# A Minibinder on the Strand Edge of TonB

A histidine sits midway along a strand of TonB, the bacterial energy transducer, between a threonine and an aspartate. A binder can pair with this strand, backbone to backbone, while its side chains reach the surface on either side. This study follows a 90-residue minibinder through a series of changes at that site. All structures and binding effects described here come from computation, not from experiment.

Target: MSQKPQRKKQFVRTPAYPGGSKALRDFIQRNVRYPTEALVKRIEGDVHVAFEVDEEGYVHRPRVLRGIGYGCDEEAVRVVSLLRYRPVRNRGVKVTAHMDLVIHFRLPSAQPLEIVYHYRPASDS

Starting binder: QDVYQKGWFTFEPEGGIPPFLQRLIDRLNALLYELSELAMNGEKSDELLEEMKELIEEVEEASEEYGSDVYEVVKEIYEEEYEKLAEIMQ

Here is the predicted structure of the unmutated complex.
């Protein structure tokens, strides 16, 4: 029933991304720019980036562990550098999170749904 | 899968980390990394989750006995990570 031990204060405990994995994914998707060279050459793939998050929530030392080139590696590092994690204060205990993140470069769907109207014969609007 | 991350933790308290606690941290980081890999592949391991839970309980018992802030910080961090993994893997 009662499950929370009474803590003396409200610390933000982990350098977690605010809103969890969904928010992190949404931020990445919103901020990634497909490099022009990769887009023209239709390059797809995964860029693996390692970095550390300090207790203030700032990203440090972003670096590519495995890349695909064509500007994607640089873009992955740029976007990772924009991340802001939740700050933590842990009573004189410095906590560093060591992160390994994969950024997927996938070409957009070939077409918008240009035929959406053909299955809506106008009676709905 | 769009974007995912794996992580592990290091701790720097004043006065250092007791060797017993460091051994628990090392094992917890190894479990966290392996479980995160499984989760990214859509896999699960009740055995590894249970081991992680048991190690967190060991940290909690030590925290209650010794009263050191570093034990409590370690416990809270891996509890949060355990809960995320357990939710993803069900």
């Amino acid at each position: 029933m009662s499950q929370k031990p009474q803590r003396k204060k409200q610390f933000v405990r982990t350098p977690a991304y605010p809103g969890g994995s969904k928010a992190l994914r949404d931020f990445i998707q919103r901020n990634v720019r497909y490099p022009t060279e990769a887009l023209v050459k239709r390059i797809e793939g995964d860029v693996h980036v390692a970095f550390e998050v300090d207790e203030e929530g700032y990203v440090h030392r972003p670096r590519v562990l495995r890349g695909i080139g064509y500007g994607c590696d640089e873009e992955a590092v740029r976007v990772v550098s924009l991340l802001r994690y939740r700050p933590v204060r842990n009573r004189g205990v410095k906590v560093t999170a060591h992160m390994d993140l994969v950024i997927h470069f996938r070409l957009p769907s070939a077409q918008p749904l240009e035929i959406v109207y053909h299955y809506r014969p106008a009676s709905d609007s | 899968q769009d974007v995912y991350q794996k992580g592990w933790f290091t701790f720097e308290p004043e006065g250092g980390i007791p060797p017993f606690l460091q051994r628990l941290i090392d094992r917890l980081n190894a479990l966290l990394y392996e479980l995160s890999e499984l989760a990214m592949n859509g896999e699960k391991s009740d055995e590894l989750l249970e081991e992680m839970k048991e190690l967190i309980e060991e940290v909690e018992e030590a925290s209650e006995e010794y009263g050191s802030d570093v034990y409590e910080v370690v416990k809270e961090i891996y509890e949060e990570e355990y809960e995320k993994l357990a939710e993803i893997m069900q």

In the starting model, binder residues K6, W8, T10 and E12 form backbone hydrogen bonds with target D100, H98, T96 and K94, respectively. Between them, binder F9 rests on target A97, and binder F11 on target V93 and V95. The binder's third helix lies across target R13, T14 and the loop from N90 to V93.

Each variant is made from the best design so far, called the incumbent, and judged against it. Changes always refer to binder positions.

## 1. Positions 9 and 11

The variant with F to L at both positions 9 and 11 is predicted to have far lower affinity. On the binder's strand, L9 keeps target A97 and adds T14, but L11 holds only V93 and gives up V95. The third helix also loses contacts with target N90, V93 and V95. Two leucines may fill this space less well than two rings, though their effects cannot be separated.

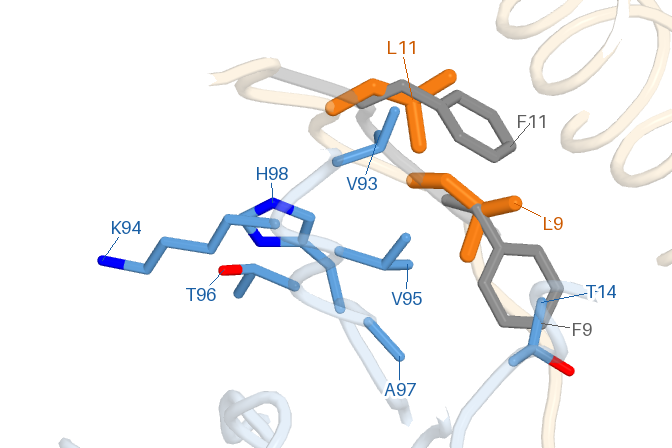
F to L at positions 9 and 11 near target T14, V93, V95 and A97, with old side chains gray, new ones orange and target residues blue. These views use one predicted model apiece and draw its polar contacts as dashes; the text counts only contacts that most of the models share.

## 2. Positions 6 and 11

With K to M at position 6 and F to A at position 11, predicted association is strongly disfavored. No reliable pose emerges. Methionine removes a positive charge beside target D100, and alanine removes the ring covering target V93 and V95. Either loss could contribute.

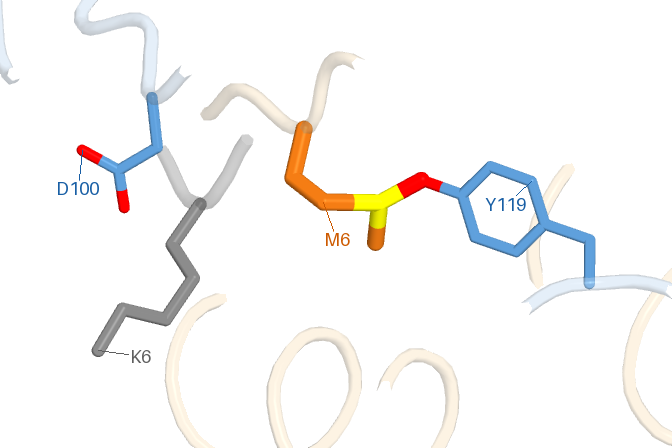
K to M at position 6, with target D100 and Y119.

## 3. Positions 5, 6 and 9

The predicted effect of Q to P at position 5, K to R at position 6 and F to Y at position 9 is neutral. Binder R6 adds a salt bridge to target D100, and Y9 reaches target T14 as well as A97. In the opening loop, P5 meets target L101 but forfeits the glutamine's contact with L24 and hydrogen bond to Y85. Binder D2 also loses its salt bridge to target R25, so gains and losses may cancel.

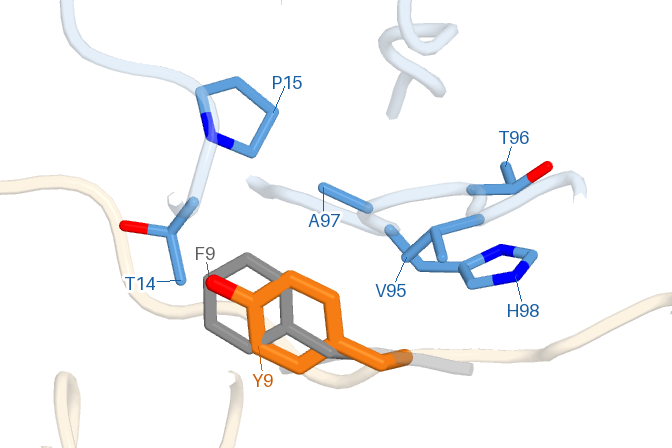
F to Y at position 9, with target T14, P15 and V95 through H98.

## 4. Positions 9 and 84

Think of F to V at position 9 with K to D at position 84 as a large downgrade to predicted binding. The pose shifts. The short valine leaves target A97 and only grazes V95 and T96, while D84, in the third helix, loses the lysine's faint contact with target T14. Valine may be too small here, but the charge reversal could also matter.

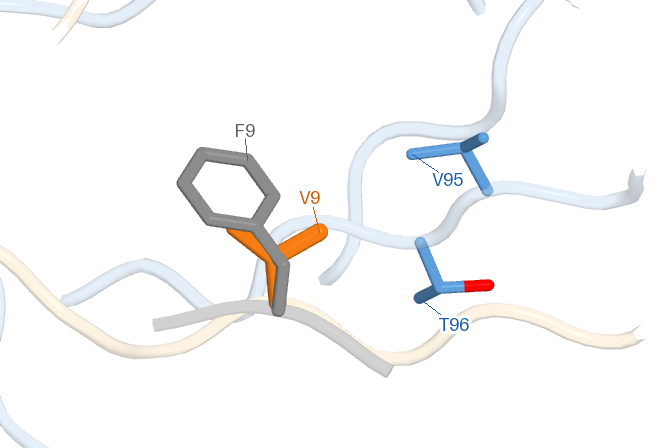
F to V at position 9 near target V95 and T96, with the old binder superimposed on the new pose.

## 5. Positions 9 and 69

The variant with F to I at position 9 and D to T at position 69 is predicted to be affinity-neutral. Binder I9 merely brushes target T14, V95, T96 and H98, and T69, in the third helix, loosens its contact with target R91. The thinner contacts do not explain the tie, but evidently position 9 can do without a ring.

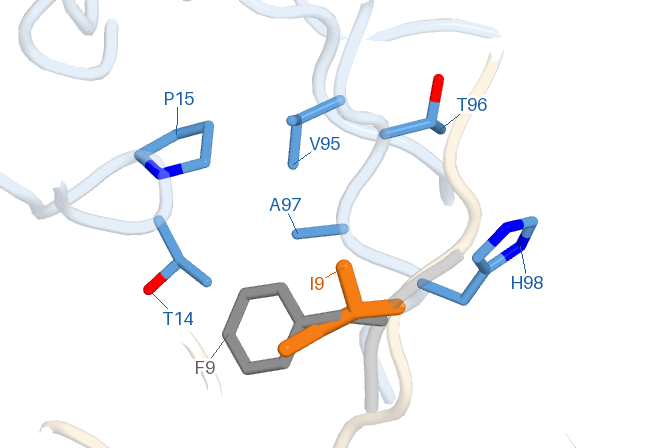
F to I at position 9, with target T14, P15 and V95 through H98.

## 6. Positions 8 and 80

For the binder carrying W to L at position 8 and E to Y at position 80, modelled association is disfavored. Binder L8 retains the backbone bond to target H98 but no longer lies against the histidine. In the third helix, Y80 moves to target V12, abandoning the glutamate's hydrogen bond and packing with T14. Both losses plausibly count.

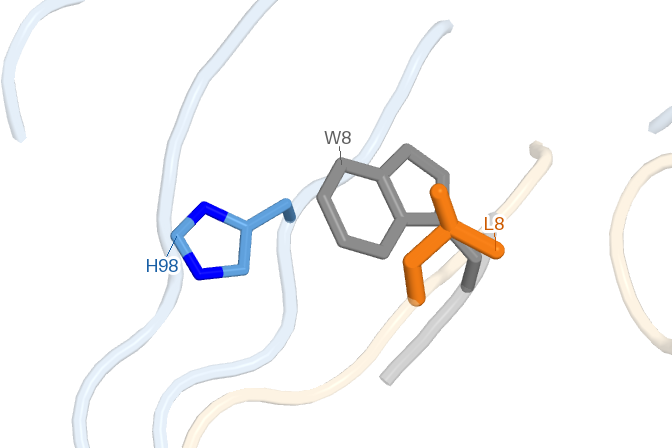
W to L at position 8, with target H98.

## 7. Positions 76 and 79

The computed effect on binding of E to S at position 76 and E to D at position 79 is neutral. Both lie in the third helix. Position 76 exchanges contact with target R13 for V12, and position 79 has no lasting contact in either form. The glutamate at 76 therefore seems dispensable.

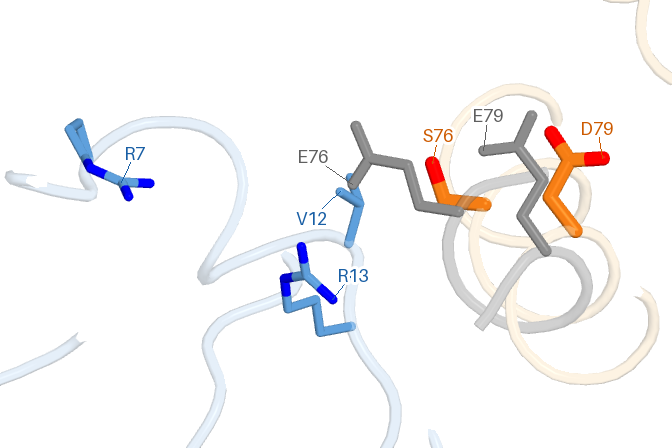
E to S at position 76 and E to D at position 79, with target R7, V12 and R13.

## 8. Positions 10 and 80

T to Y at position 10 with E to D at position 80 amounts to a downgrade in predicted binding. Binder Y10 keeps the backbone bond to target T96 but loses the threonine's hydrogen bond and packing with H98. Binder D80, one carbon shorter than glutamate, leaves target T14 and just skims target K9. A new salt bridge from binder E12 to target K94 does not compensate. As in variant 6, contacts with H98 and T14 weaken together, so their shares remain unknown.

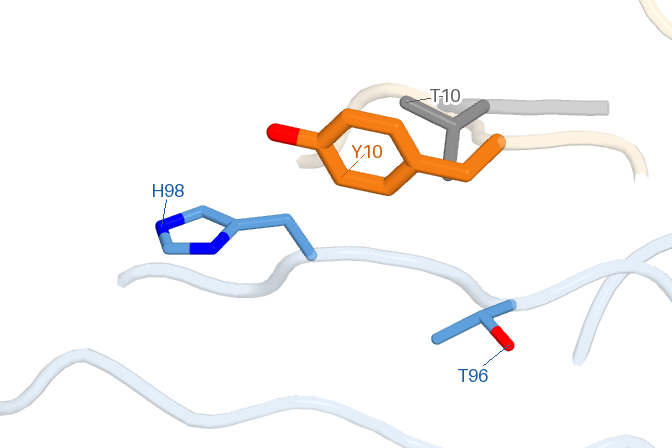
T to Y at position 10, with target T96 and H98.

## 9. Positions 8, 11 and 81

The variant with W to L at position 8, F to W at position 11 and E to S at position 81 is predicted to reduce affinity sharply. The complex cannot be modelled with confidence. Position 8 again loses the ring that met target H98, and tryptophan may crowd the space over target V93 and V95. The replaced binder E81 had only a marginal contact with target T14.

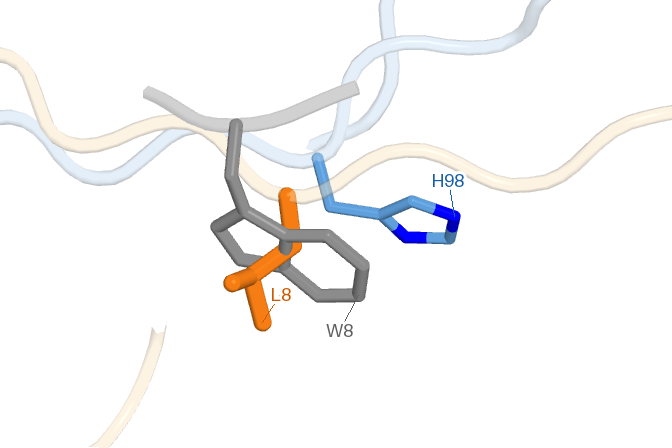
W to L at position 8, shown beside target H98.

## 10. Positions 3, 11 and 80

With V to T at position 3, F to Q at position 11 and E to K at position 80, predicted association is heavily disfavored. Again there is no dependable pose. Polar side chains replace the nonpolar ones that met target I28, V93 and V95, and lysine replaces the hydrogen-bond acceptor facing target T14. Any of the three could be responsible.

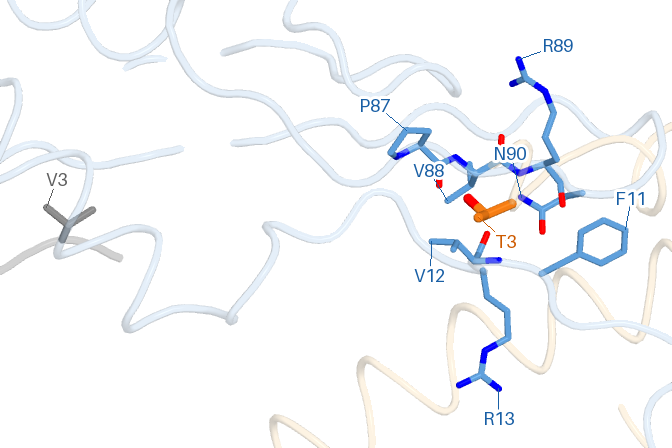
V to T at position 3, with the variant overlaid on the earlier design's pose and target F11 through R13 and P87 through N90 drawn.

## 11. Positions 2, 7 and 9

The effect of D to P at position 2, G to I at position 7 and F to Y at position 9 is a predicted improvement in binding. Where glycine hardly reached the target, I7 now packs against M99. Binder Y9 spreads across target T14, P15, V95 and A97. Binder P2 surrenders the aspartate's bonds to target R25 and H104.

Broader packing along the strand probably outweighs that loss. Tyrosine also appeared in the neutral variant 3, so it cannot take the credit alone. All three changes carry forward in the new incumbent.

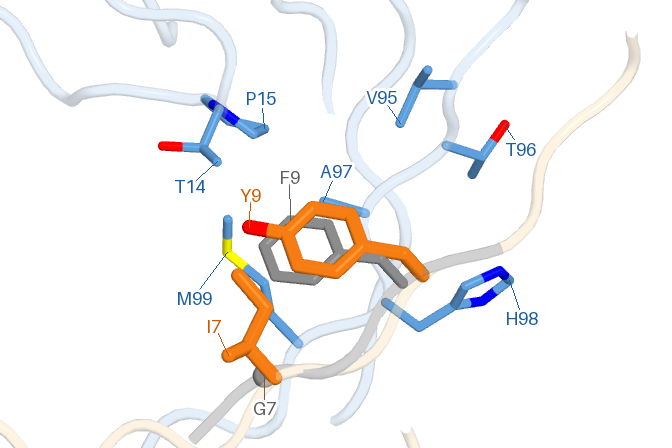
F to Y at position 9 and G to I at position 7, with target T14, P15 and V95 through M99.

## 12. Positions 7 and 13

Think of I to M at position 7 with P to Y at position 13 as neutral for predicted binding. Binder M7 only brushes target H98 and M99, while Y13, in the loop after the strand, covers target G92 as well as V93. Binder Q5 bonds to target Y85, and binder I77 regains target V95. These additions may offset the looser fit at position 7.

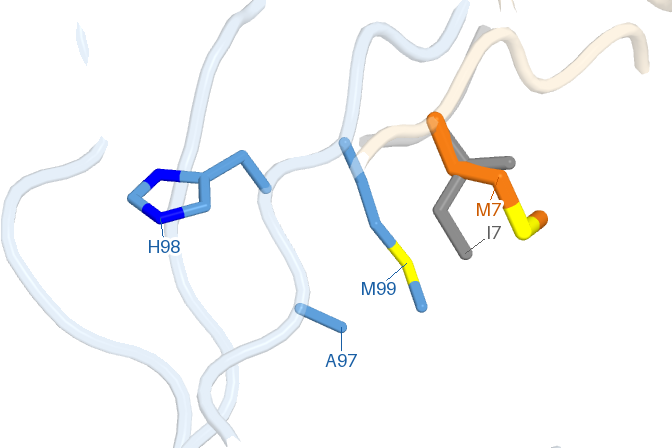
I to M at position 7, with target A97, H98 and M99.

## 13. Positions 5 and 72

The variant with Q to L at position 5 and E to R at position 72 leaves predicted affinity about unchanged. Binder L5 leaves target L101 and grazes D100, and binder Y9 loses target V95. In the third helix, R72 brings a positive charge close to target R91. These contacts look less favorable and do not account for the tie.

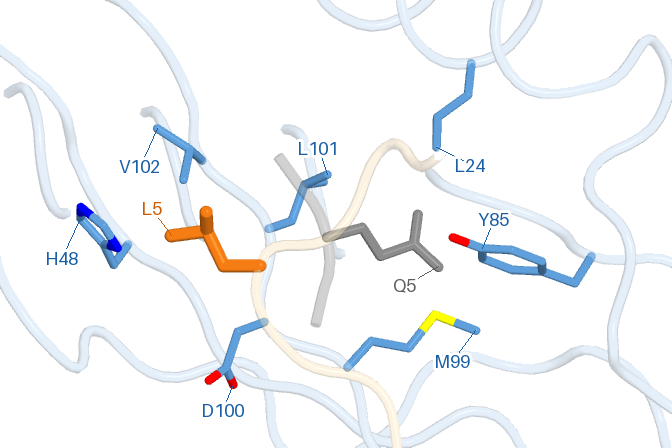
Q to L at position 5, with target L24, Y85 and M99 through V102.

## 14. Positions 3, 5 and 9

For the binder carrying V to A at position 3, Q to R at position 5 and Y to K at position 9, computed association is strongly disfavored. No trustworthy pose is found. In the incumbent, positions 3 and 5 meet target R25 and L101, and Y9 covers a largely nonpolar patch including target P15, V95 and A97. A charged lysine would suit that patch poorly, though it is not tested alone.

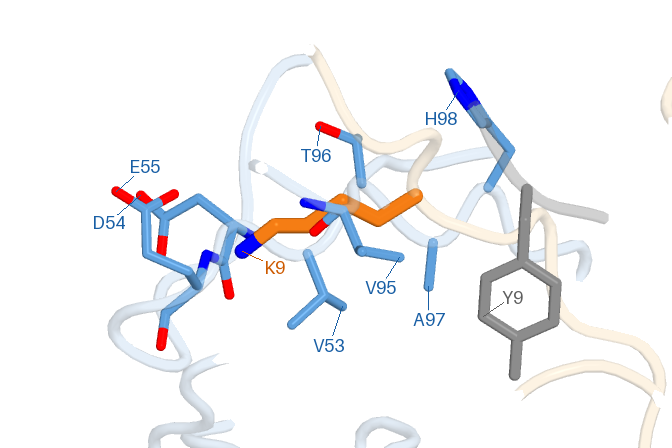
Y to K at position 9, with the variant overlaid on the earlier design's pose and target V53 through E55 and V95 through H98 drawn.

## 15. Positions 12, 14 and 60

The predicted effect on binding of E to G at position 12, E to V at position 14 and E to I at position 60 is neutral. Binder G12 loses side-chain packing with target K94 but keeps the backbone bond, which is probably the more useful part. A faint loop contact from position 14 to target G92 disappears, as does a salt bridge from position 60, in the second helix, to target R7. Neither seems essential.

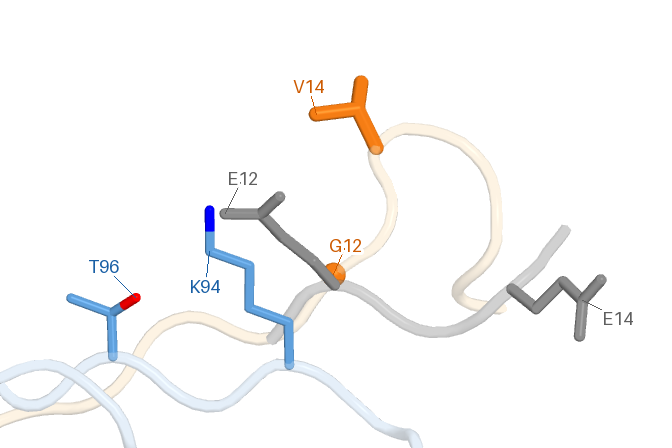
E to G at position 12 and E to V at position 14, with target K94 and T96.

## 16. Positions 11, 64 and 73

F to M at position 11, E to S at position 64 and V to T at position 73 together count as neutral for predicted binding. Binder M11 holds target V95 but not V93, and T73 keeps target V93 while releasing N90 and R91. Position 64 stays clear of the target, and binder Q5 gains contacts with target L24 and Y85. A flexible, nonpolar methionine can apparently stand in for the ring, perhaps because it keeps V95, which the leucine of variant 1 lost.

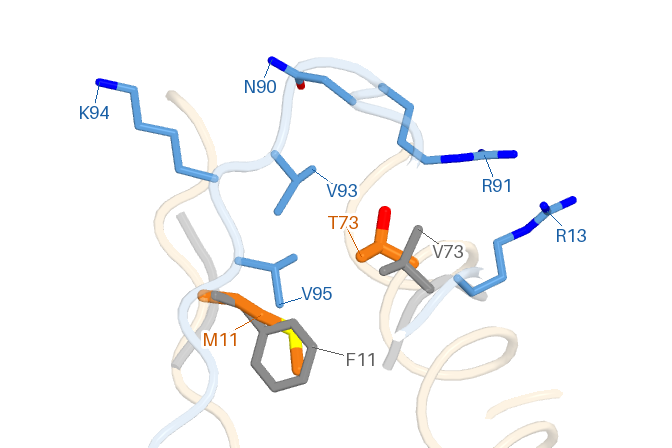
V to T at position 73 and F to M at position 11, with target R13, N90, R91 and V93 through V95.

## 17. Positions 3 and 69

The variant with V to I at position 3 and D to T at position 69 is predicted to enhance affinity. Binder I3 leaves target R25 and lightly touches S21. Binder T69 skims target R91 and V93, where the aspartate had no stable contact, and binder E72 gains a salt bridge to R91. That bridge may help, but the changed residues touch too little to explain the gain themselves, and T69 also appeared in the neutral variant 5. Both changes are kept.

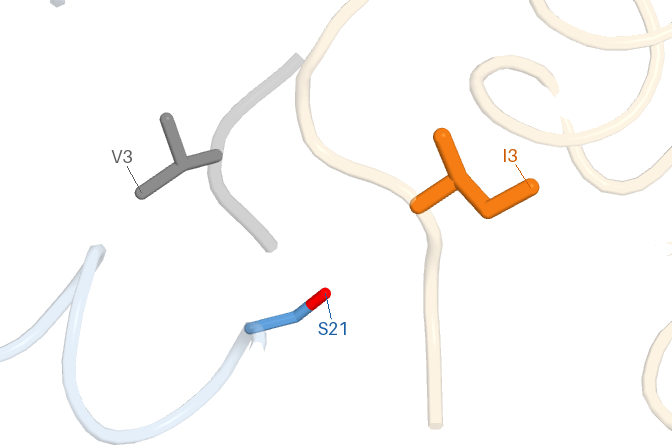
V to I at position 3 near target S21, with the old binder superimposed on the new pose.

## The resulting design

Variant 17 is the best overall, with a confidently modelled interface and predicted binding far better than the start. It carries P2, I3, I7, Y9 and T69.

Final binder: QPIYQKIWYTFEPEGGIPPFLQRLIDRLNALLYELSELAMNGEKSDELLEEMKELIEEVEEASEEYGSTVYEVVKEIYEEEYEKLAEIMQ

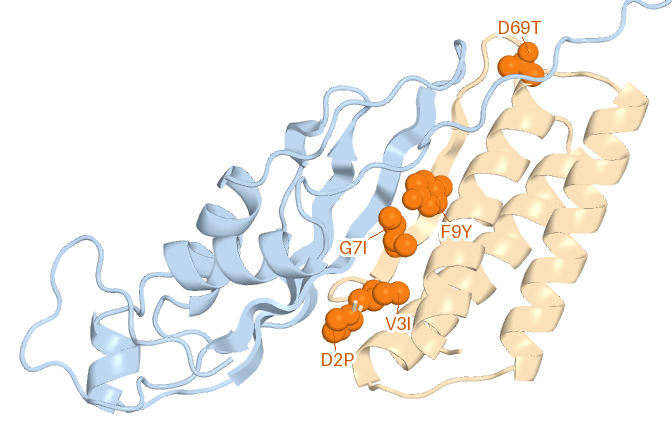
The final complex, with the target pale blue, the binder pale orange and side chains that differ from the start as orange spheres.

## What the target wants

The predictions favor a binder strand paired through positions 6, 8, 10 and 12 with target D100, H98, T96 and K94. Between those backbone bonds, they favor substantial, mostly nonpolar side chains: isoleucine at 7 against target M99, tyrosine at 9 over target T14, P15, V95 and A97, and phenylalanine at 11 on target V93 and V95. Methionine appears tolerable at 7 and 11, as do phenylalanine and isoleucine at 9.

Target H98 is best served by tryptophan at binder position 8 and a small hydrogen-bonding threonine at 10. From the third helix, the models favor a full-length glutamate at 80 for target T14, with nonpolar residues at 70, 73 and 77 flanking target V93 and V95. Binder E72 and E76 pair with target arginines in the final model, though each was replaced in a neutral variant.

The changes to avoid are those seen only in poorer variants: leucine at 8; leucine, valine or lysine at 9; tyrosine at 10; leucine, alanine, glutamine or tryptophan at 11; and tyrosine, aspartate or lysine at 80. Every variant combines several changes, so these single-position preferences remain inferences from the predictions.